User: I have a target, a SpoVT-AbrB domain-containing protein from an archaeon, and a 65-residue minibinder to improve against it. Which surface of the target does the binder cover?
Target: MIKITEFPGKKGKFFFGSVKVGERGQIVIPLKAREIFGIKAKDDVYIAGELNKGLGLAKSLDIDVKKLEKHEYYFGTAKVGERGQIVIPQEARETFKINSGDLILVFGDIKKGIAFMKATRLKNFALKLFQAFLGGFEDIQENNRVDLNEEE
Starting binder: SEEEYIAQFSPKVREAARELRRKLPGVSSRYFQLAVEGIADLVAENGEVTEEDMAEMERLLAFVQ

Here is the predicted structure of the unmutated complex.
Amino acid sequence: MIKITEFPGKKGKFFFGSVKVGERGQIVIPLKAREIFGIKAKDDVYIAGELNKGLGLAKSLDIDVKKLEKHEYYFGTAKVGERGQIVIPQEARETFKINSGDLILVFGDIKKGIAFMKATRLKNFALKLFQAFLGGFEDIQENNRVDLNEEE
Amino acid sequence: SEEEYIAQFSPKVREAARELRRKLPGVSSRYFQLAVEGIADLVAENGEVTEEDMAEMERLLAFVQ
């Protein structure tokens, strides 16, 4: 169970779970991310990235595209589809080695936008870790009845 | 105890788990156990866990600290 919410103690920072890259290079922006960042169908969103940090998506871009640093990239805009999907620009997919079927972790920062990180060989660990962090602080203790203590 | 927990895993997993705890002494038992399960999965699938895998695991754990 994923409770996609703000990180405890880190205001304005979110984990929205993961998405899979479709056969045509598309991903669905998680509904909660679209709600928090005001992203609607037919919007254009800016796609940018930094090689060591991954791709970013925002409705506005606070960067001068003529003065990009060496590892900074601007990939233009992508149109948001009716189901909340975007096609990741081909240049971005090539730069970050994103292929269909890949798992992408989705984060948010209210001041910067949505970030996408390609999952590694540790994708299952990452999903379990962030789900436990976001969902387990209060809800797991109520929902699971402290099974480690009661059942062992 | 934590040593009792990791004892159920193979020697490669135990060695990696001890190194992880040494580098991150403040990680909760719950997150540590998730990490050990991840290490065990890598060893089961690939026969090993690499230095790059361990570094990535440390970065992911830092997100929840």

Advisor: Mostly a greasy helical face near the end of the target's chain. Target residues Phe125, Ala126, Leu129, Phe130 and Phe133 form its core, with Phe107 on a neighboring strand and Arg121 and Leu122 on the loop leading into the helix. The binder meets it with helices 3 and 4: Tyr31, Leu34, Ala35 and Leu42 from the first, and Met57, Leu60, Leu61, Phe63 and Val64 from the second. Binder Asp53 adds a salt bridge to target Arg121. Everything here is computed: the structures are models, and each outcome comes from a score on a predicted complex, not from a binding assay.

User: Take L60Y first. Leu60, on binder helix 4, packs on target Phe125, Ala126 and Phe130. What does the mutation do to the predicted strength of the complex?

Advisor: It strengthens it, so L60Y becomes the running best. Tyr60 keeps those three contacts and adds target Phe107 and Met117. Nearby, Phe63 now packs on target Lys13 and bonds to it through its backbone. A larger aromatic ring probably suits this greasy, aromatic patch.

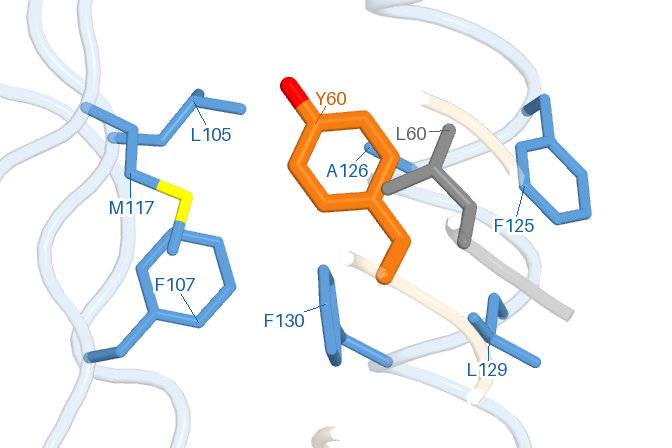
L60Y in close-up, with the old side chain gray, the new one orange and target residues, including Phe107, Met117 and Phe130, blue. Here and below, any dashes link polar atoms that lie close in one sampled model; the description keeps to bonds found in a majority of the models.

User: Next, L34A/R59K on that design. Leu34, on helix 3, packs on target Phe125, Lys128 and Leu129. Arg59, on helix 4, packs on Asn52 and Lys53 and hydrogen-bonds to the backbone of Asn52. What is the verdict?

Advisor: Detrimental, by prediction, so the running best stays. The model gives no reliable arrangement for either new residue. Alanine offers much less greasy surface than leucine, which may contribute, but the pair cannot be split into separate effects.

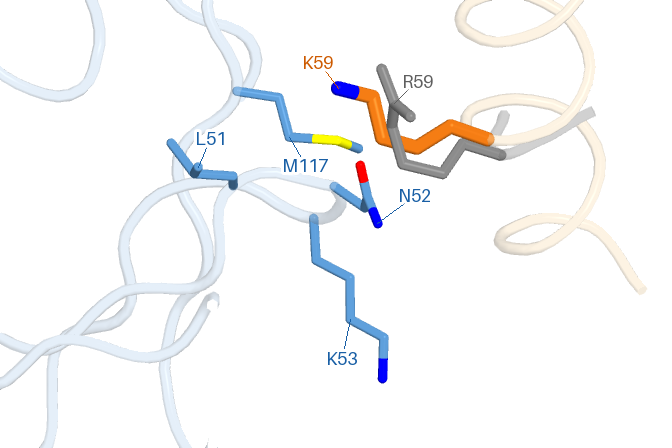
The R59K half of the pair, shown beside target Asn52 and Lys53.

User: What about F63P? Phe63, near the end of helix 4, packs on target Lys13, Phe107, Gly108 and Phe130, and its backbone hydrogen-bonds to Lys13. Is the variant expected to keep, gain or lose binding?

Advisor: It is likely to lose binding, and by a wide margin, so it is dropped. No trustworthy placement emerges for Pro63. Proline lacks the backbone hydrogen that most residues can donate and is a poor fit for helices, so local disruption is a plausible cause.

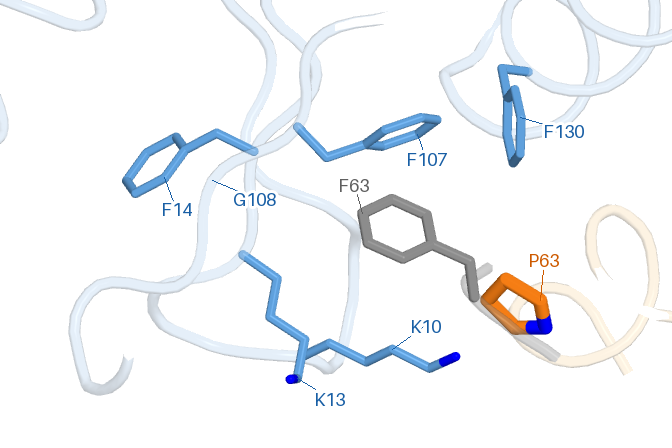
F63P, with target Lys13, Phe107 and Phe130 among the residues drawn.

User: Then L42D/E56L. Leu42, on helix 3, packs on target Arg121 and Leu122; Glu56, on helix 4, hydrogen-bonds to Thr120 and packs on Thr120 and Leu122. How does the pair change the computed strength?

Advisor: It weakens it severely, and the running best is unchanged. The new contacts cannot be read with confidence. The swap puts a charge where a greasy side chain sat and removes a polar partner from Thr120; either could hurt, and nothing here separates them.

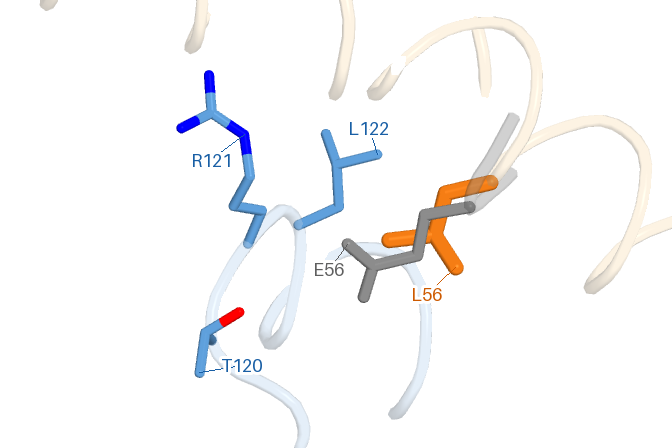
The E56L half of the pair, near target Thr120, Arg121 and Leu122.

User: Consider A35L. Ala35, on helix 3, packs on target Phe125. Beneficial, neutral or detrimental?

Advisor: Detrimental, according to the model, so alanine stays. Leu35 still touches Phe125, but the binder shifts: Leu34 loses Phe125 and Arg59 loses Asn52 and Lys53, while Val64 picks up Phe7. The likely reason is size, with leucine too bulky for this close spot.

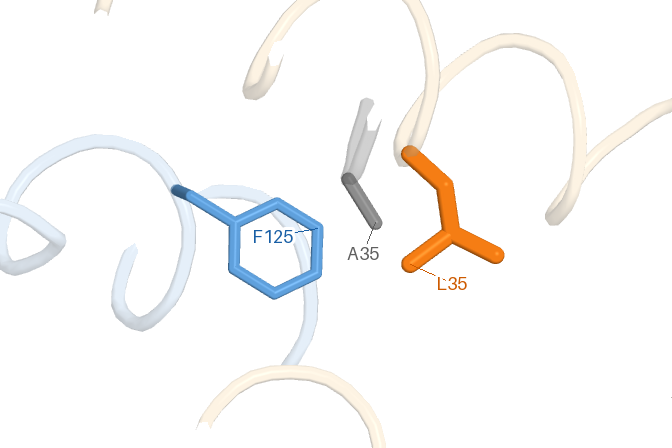
A35L against target Phe125.

User: And L61N? Leu61, on helix 4, packs on target Phe125 and Leu129. Should this candidate keep, gain or lose binding?

Advisor: It is likely to keep it; the predicted change is negligible, and the mutation is not carried forward. Asn61 holds no lasting contact with the target, Arg59 loses Lys53, and Phe63 loses its packing on Lys13. The contacts do not explain why so little changes, though Leu61 may simply contribute little.

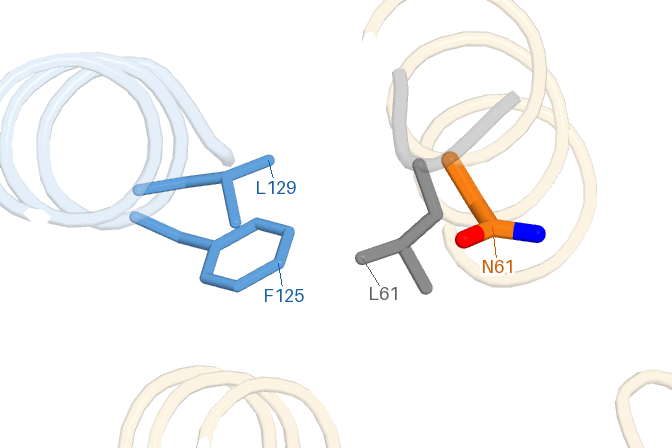
L61N, with target Phe125 and Leu129 drawn.

User: Now E56K/M57F, both on helix 4. Glu56 hydrogen-bonds to target Thr120 and packs on it and Leu122; Met57 packs on Leu122 and Phe125. What happens to the modelled strength?

Advisor: It falls sharply, so the pair is discarded. Neither new side chain has a dependable pose. Lysine reverses the charge at 56, not far from target Arg121, which may be unfavorable, but M57F could be just as responsible.

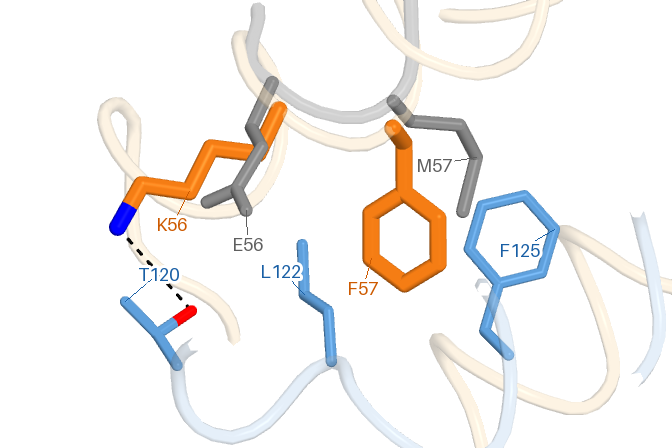
E56K/M57F beside target Thr120, Leu122 and Phe125.

User: Back to position 63 with F63I. Phe63 still packs on target Lys13, Phe107, Gly108 and Phe130, with its backbone bonded to Lys13. What is the verdict?

Advisor: Beneficial, on the computed evidence, and F63I joins L60Y in the running best. Ile63 packs on Phe7, Phe107 and Phe130. The backbone bond to Lys13 is gone, but the backbone of Gln65 now bonds to Lys10; Arg59 loses Asn52 and Lys53. A smaller greasy side chain probably fits better here.

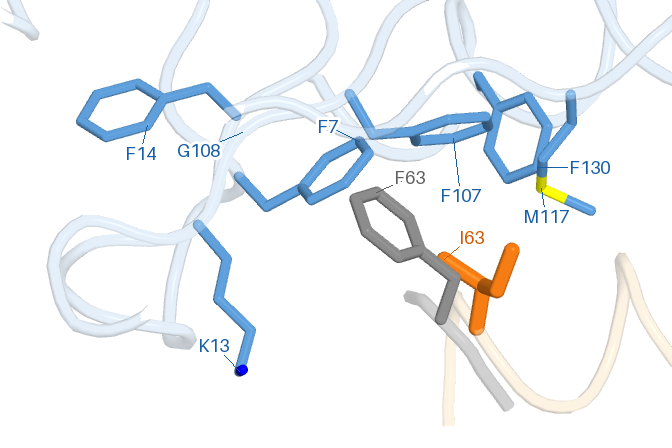
F63I among target residues including Phe7, Phe107 and Phe130.

User: Next comes N46W/V64I. Asn46, on helix 3, packs on target Arg121; Val64, on helix 4, packs on Leu129, Phe130 and Phe133. Would you expect binding to be kept, gained or lost?

Advisor: A gain is likely, and both mutations enter the running best. Trp46 and Ile64 touch the same target residues as their predecessors. Both are larger and greasier, so fuller packing is a reasonable guess, but the gain belongs to the pair.

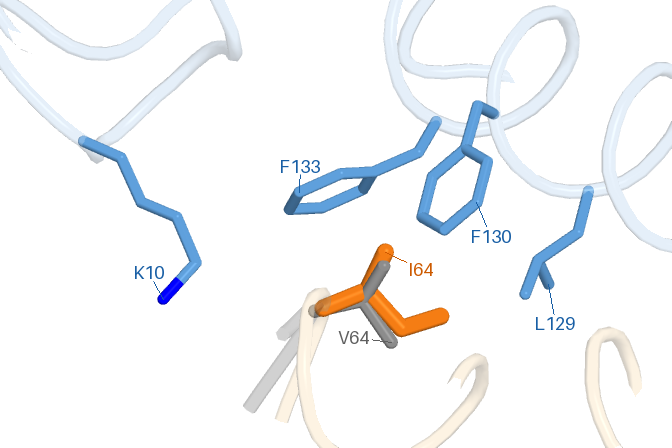
The V64I half of the pair, with target Leu129, Phe130 and Phe133.

User: How does D53E affect the predicted strength? Asp53, on helix 4, forms a salt bridge with target Arg121.

Advisor: It weakens the complex greatly, so aspartate stays. Glu53 keeps the salt bridge, while Glu56 loses its hydrogen bond to the backbone of Thr120. The charge is the same, so the extra length of glutamate is the likely culprit.

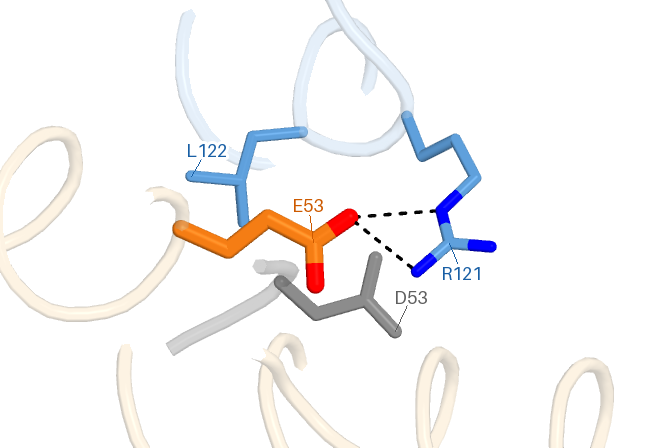
D53E beside target Arg121 and Leu122.

User: Try I64T. Ile64 packs on target Leu129, Phe130 and Phe133. Is that helpful, harmful or neutral?

Advisor: Neutral, as far as the prediction can tell, so the running best keeps isoleucine. Thr64 touches the same three residues. It is more polar but, like isoleucine, branches right next to the backbone, which may be why it is tolerated.

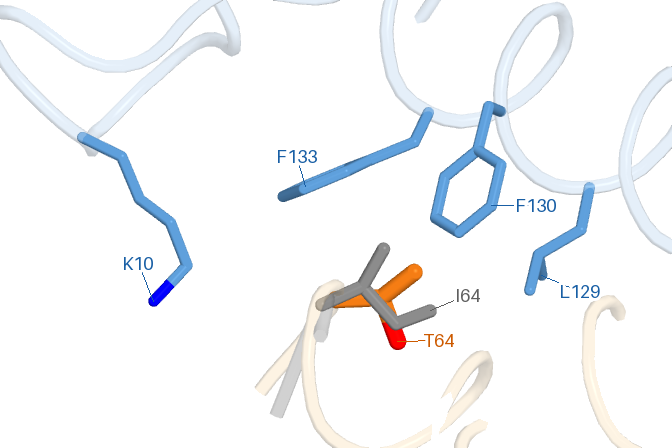
I64T, with target Leu129, Phe130 and Phe133 drawn.

User: Then Q33S/L34Y, both on helix 3. Gln33 has no steady contact with the target; Leu34 packs on Phe125, Lys128 and Leu129. Does this candidate stand to keep, gain or lose binding?

Advisor: It is likely to gain binding, and both mutations are carried forward. Ser33 still touches nothing steadily. Tyr34 keeps its predecessor's contacts and adds Ala132, while binder Glu37 forms a new salt bridge with target Lys128. The larger aromatic side chain plausibly helps, though Q33S was not tested apart from it.

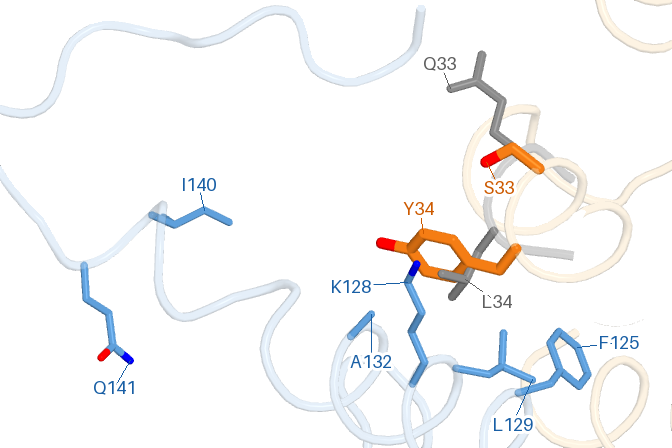
Q33S/L34Y, with target Phe125, Lys128, Leu129 and Ala132 among the residues drawn.

User: What does R30E do to the modelled strength? Arg30, on helix 3, has no steady contact with the target.

Advisor: It weakens it badly, so arginine is retained. Glu30 only grazes Ala132. Arg59 gains a hydrogen bond to the backbone of Asn52, but Glu56 loses its own to the backbone of Thr120. These contacts do not account for so large a drop; the reversed charge may matter in a way they miss.

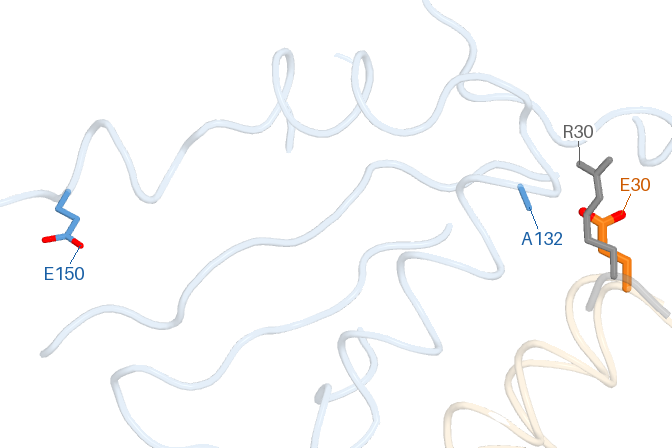
R30E, with target Ala132 and Glu150 drawn.

User: Now E56A/Y60W, both on helix 4. Glu56 hydrogen-bonds to target Thr120, including its backbone, and packs on Leu122. Tyr60 packs on Leu105, Met117, Phe125, Ala126 and Phe130. What is the verdict?

Advisor: Detrimental, and strongly so by prediction; the running best stands. Ala56 makes only slight contact with Thr120 and Leu122. Trp60 gives up Met117 for Ala119 and keeps the rest. Alanine cannot replace glutamate's side-chain hydrogen bonds, a likely cost, but the tryptophan may share the blame.

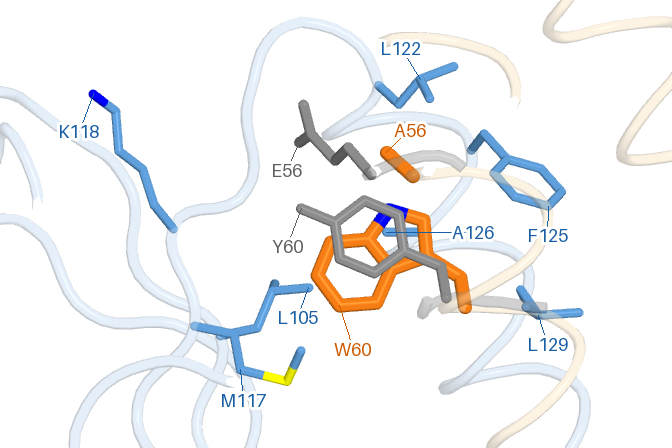
E56A/Y60W, with target Leu105, Met117, Leu122 and Phe125 among the residues drawn.

User: And M57I? Met57 packs on target Leu122 and Phe125. Will the variant keep, gain or lose binding?

Advisor: It will probably lose some, so methionine stays. Ile57 touches the same two residues, and Glu56 even gains packing on Thr120, so the contacts do not explain the loss. Isoleucine's stiffer, branched shape may fit less well.

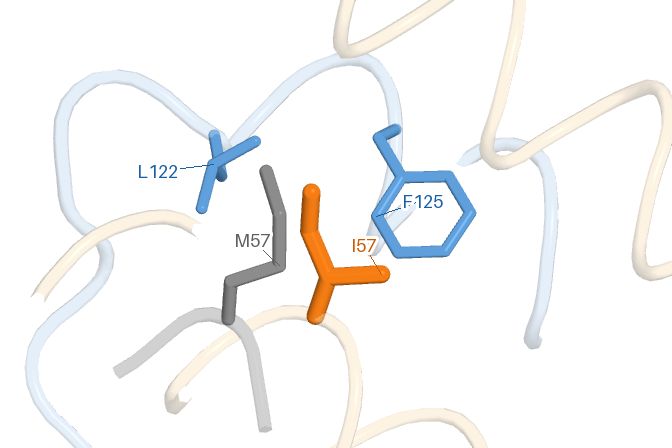
M57I against target Leu122 and Phe125.

User: Consider R59F/Y60L. Arg59 only brushes target Asn52; Tyr60 packs on Leu105, Met117, Phe125, Ala126 and Phe130. How does the computed strength respond?

Advisor: It drops heavily, and the pair is rejected. Phe59 packs on Lys53 and Met117, but Leu60 loses Leu105, and Glu56 loses its hydrogen bond to the backbone of Thr120. Losing the aromatic ring at 60 probably hurts, though the share due to R59F is unknown.

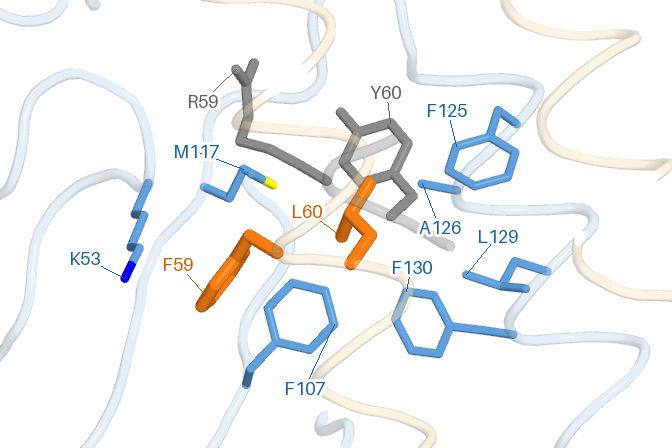
R59F/Y60L, with target Lys53, Met117, Phe125 and Phe130 among the residues drawn.

User: What about I64L? Ile64 packs on target Leu129, Phe130 and Phe133. Beneficial, neutral or detrimental?

Advisor: Detrimental, by a large predicted margin, so isoleucine stays. Leu64 touches the same three residues, and Glu56 gains packing on Thr120, so the contact list offers no explanation. Leucine is as greasy as isoleucine but branches farther from the backbone, so shape is the likelier issue.

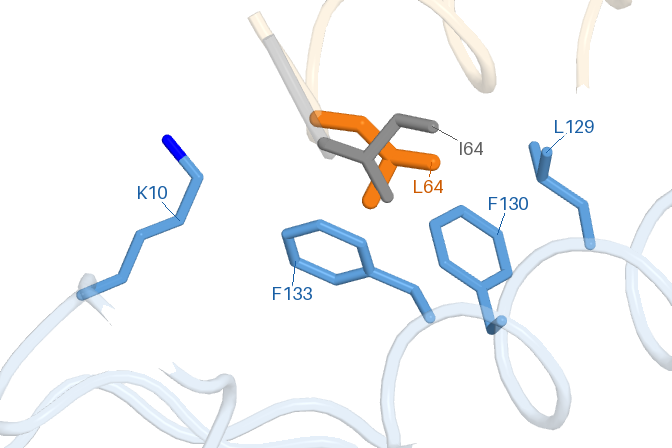
I64L, with target Leu129, Phe130 and Phe133 drawn.

User: Which design comes out best, and what does this target want from a binder?

Advisor: The best is the design carrying Q33S, L34Y, N46W, L60Y, F63I and V64I, predicted to be far stronger than the start.
Final binder: SEEEYIAQFSPKVREAARELRRKLPGVSSRYFSYAVEGIADLVAEWGEVTEEDMAEMERYLAIIQ

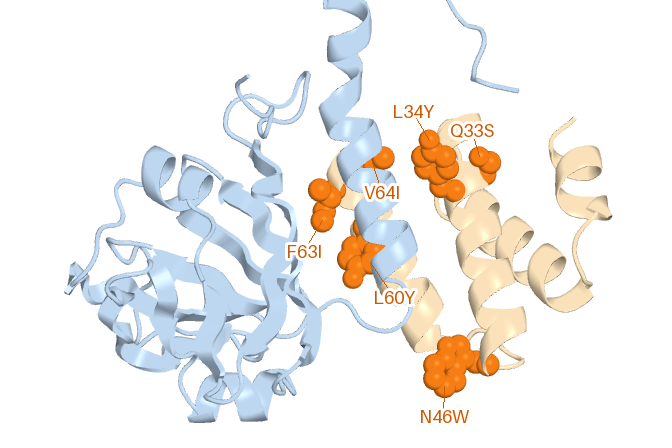
The whole final complex, target pale blue and binder pale orange, with the side chains that differ from the start as orange spheres.

The predictions favor a greasy, closely fitted surface over the target's helix, with a few well-placed charges at its edge. At 60, tyrosine beats leucine on its own, reaching the patch around Phe125 and Phe130; tryptophan fails only alongside E56A, so it is not clearly ruled out. At 63, isoleucine beats phenylalanine, and proline should be avoided. At 64, side chains branched next to the backbone do well, threonine included, while leucine does not. Position 35 wants to stay small, and 57 favors methionine over isoleucine.

Tyrosine at 34 and tryptophan at 46 look favorable, but each arrived with a partner. Around Arg121, keep aspartate at 53, since even glutamate costs a lot. Keep glutamate at 56 to bond with Thr120: all three replacements fared far worse, though always in pairs. Leucine at 42 and arginine at 59 are sensible to keep on similarly mixed evidence. Arginine at 30 deserves caution too, because reversing its charge is predicted to be costly despite its lack of contacts. Position 61 looks more forgiving, as asparagine there changes little. Above all, matching contacts are not enough: D53E, M57I and I64L all keep their direct contacts and are still predicted to weaken the complex.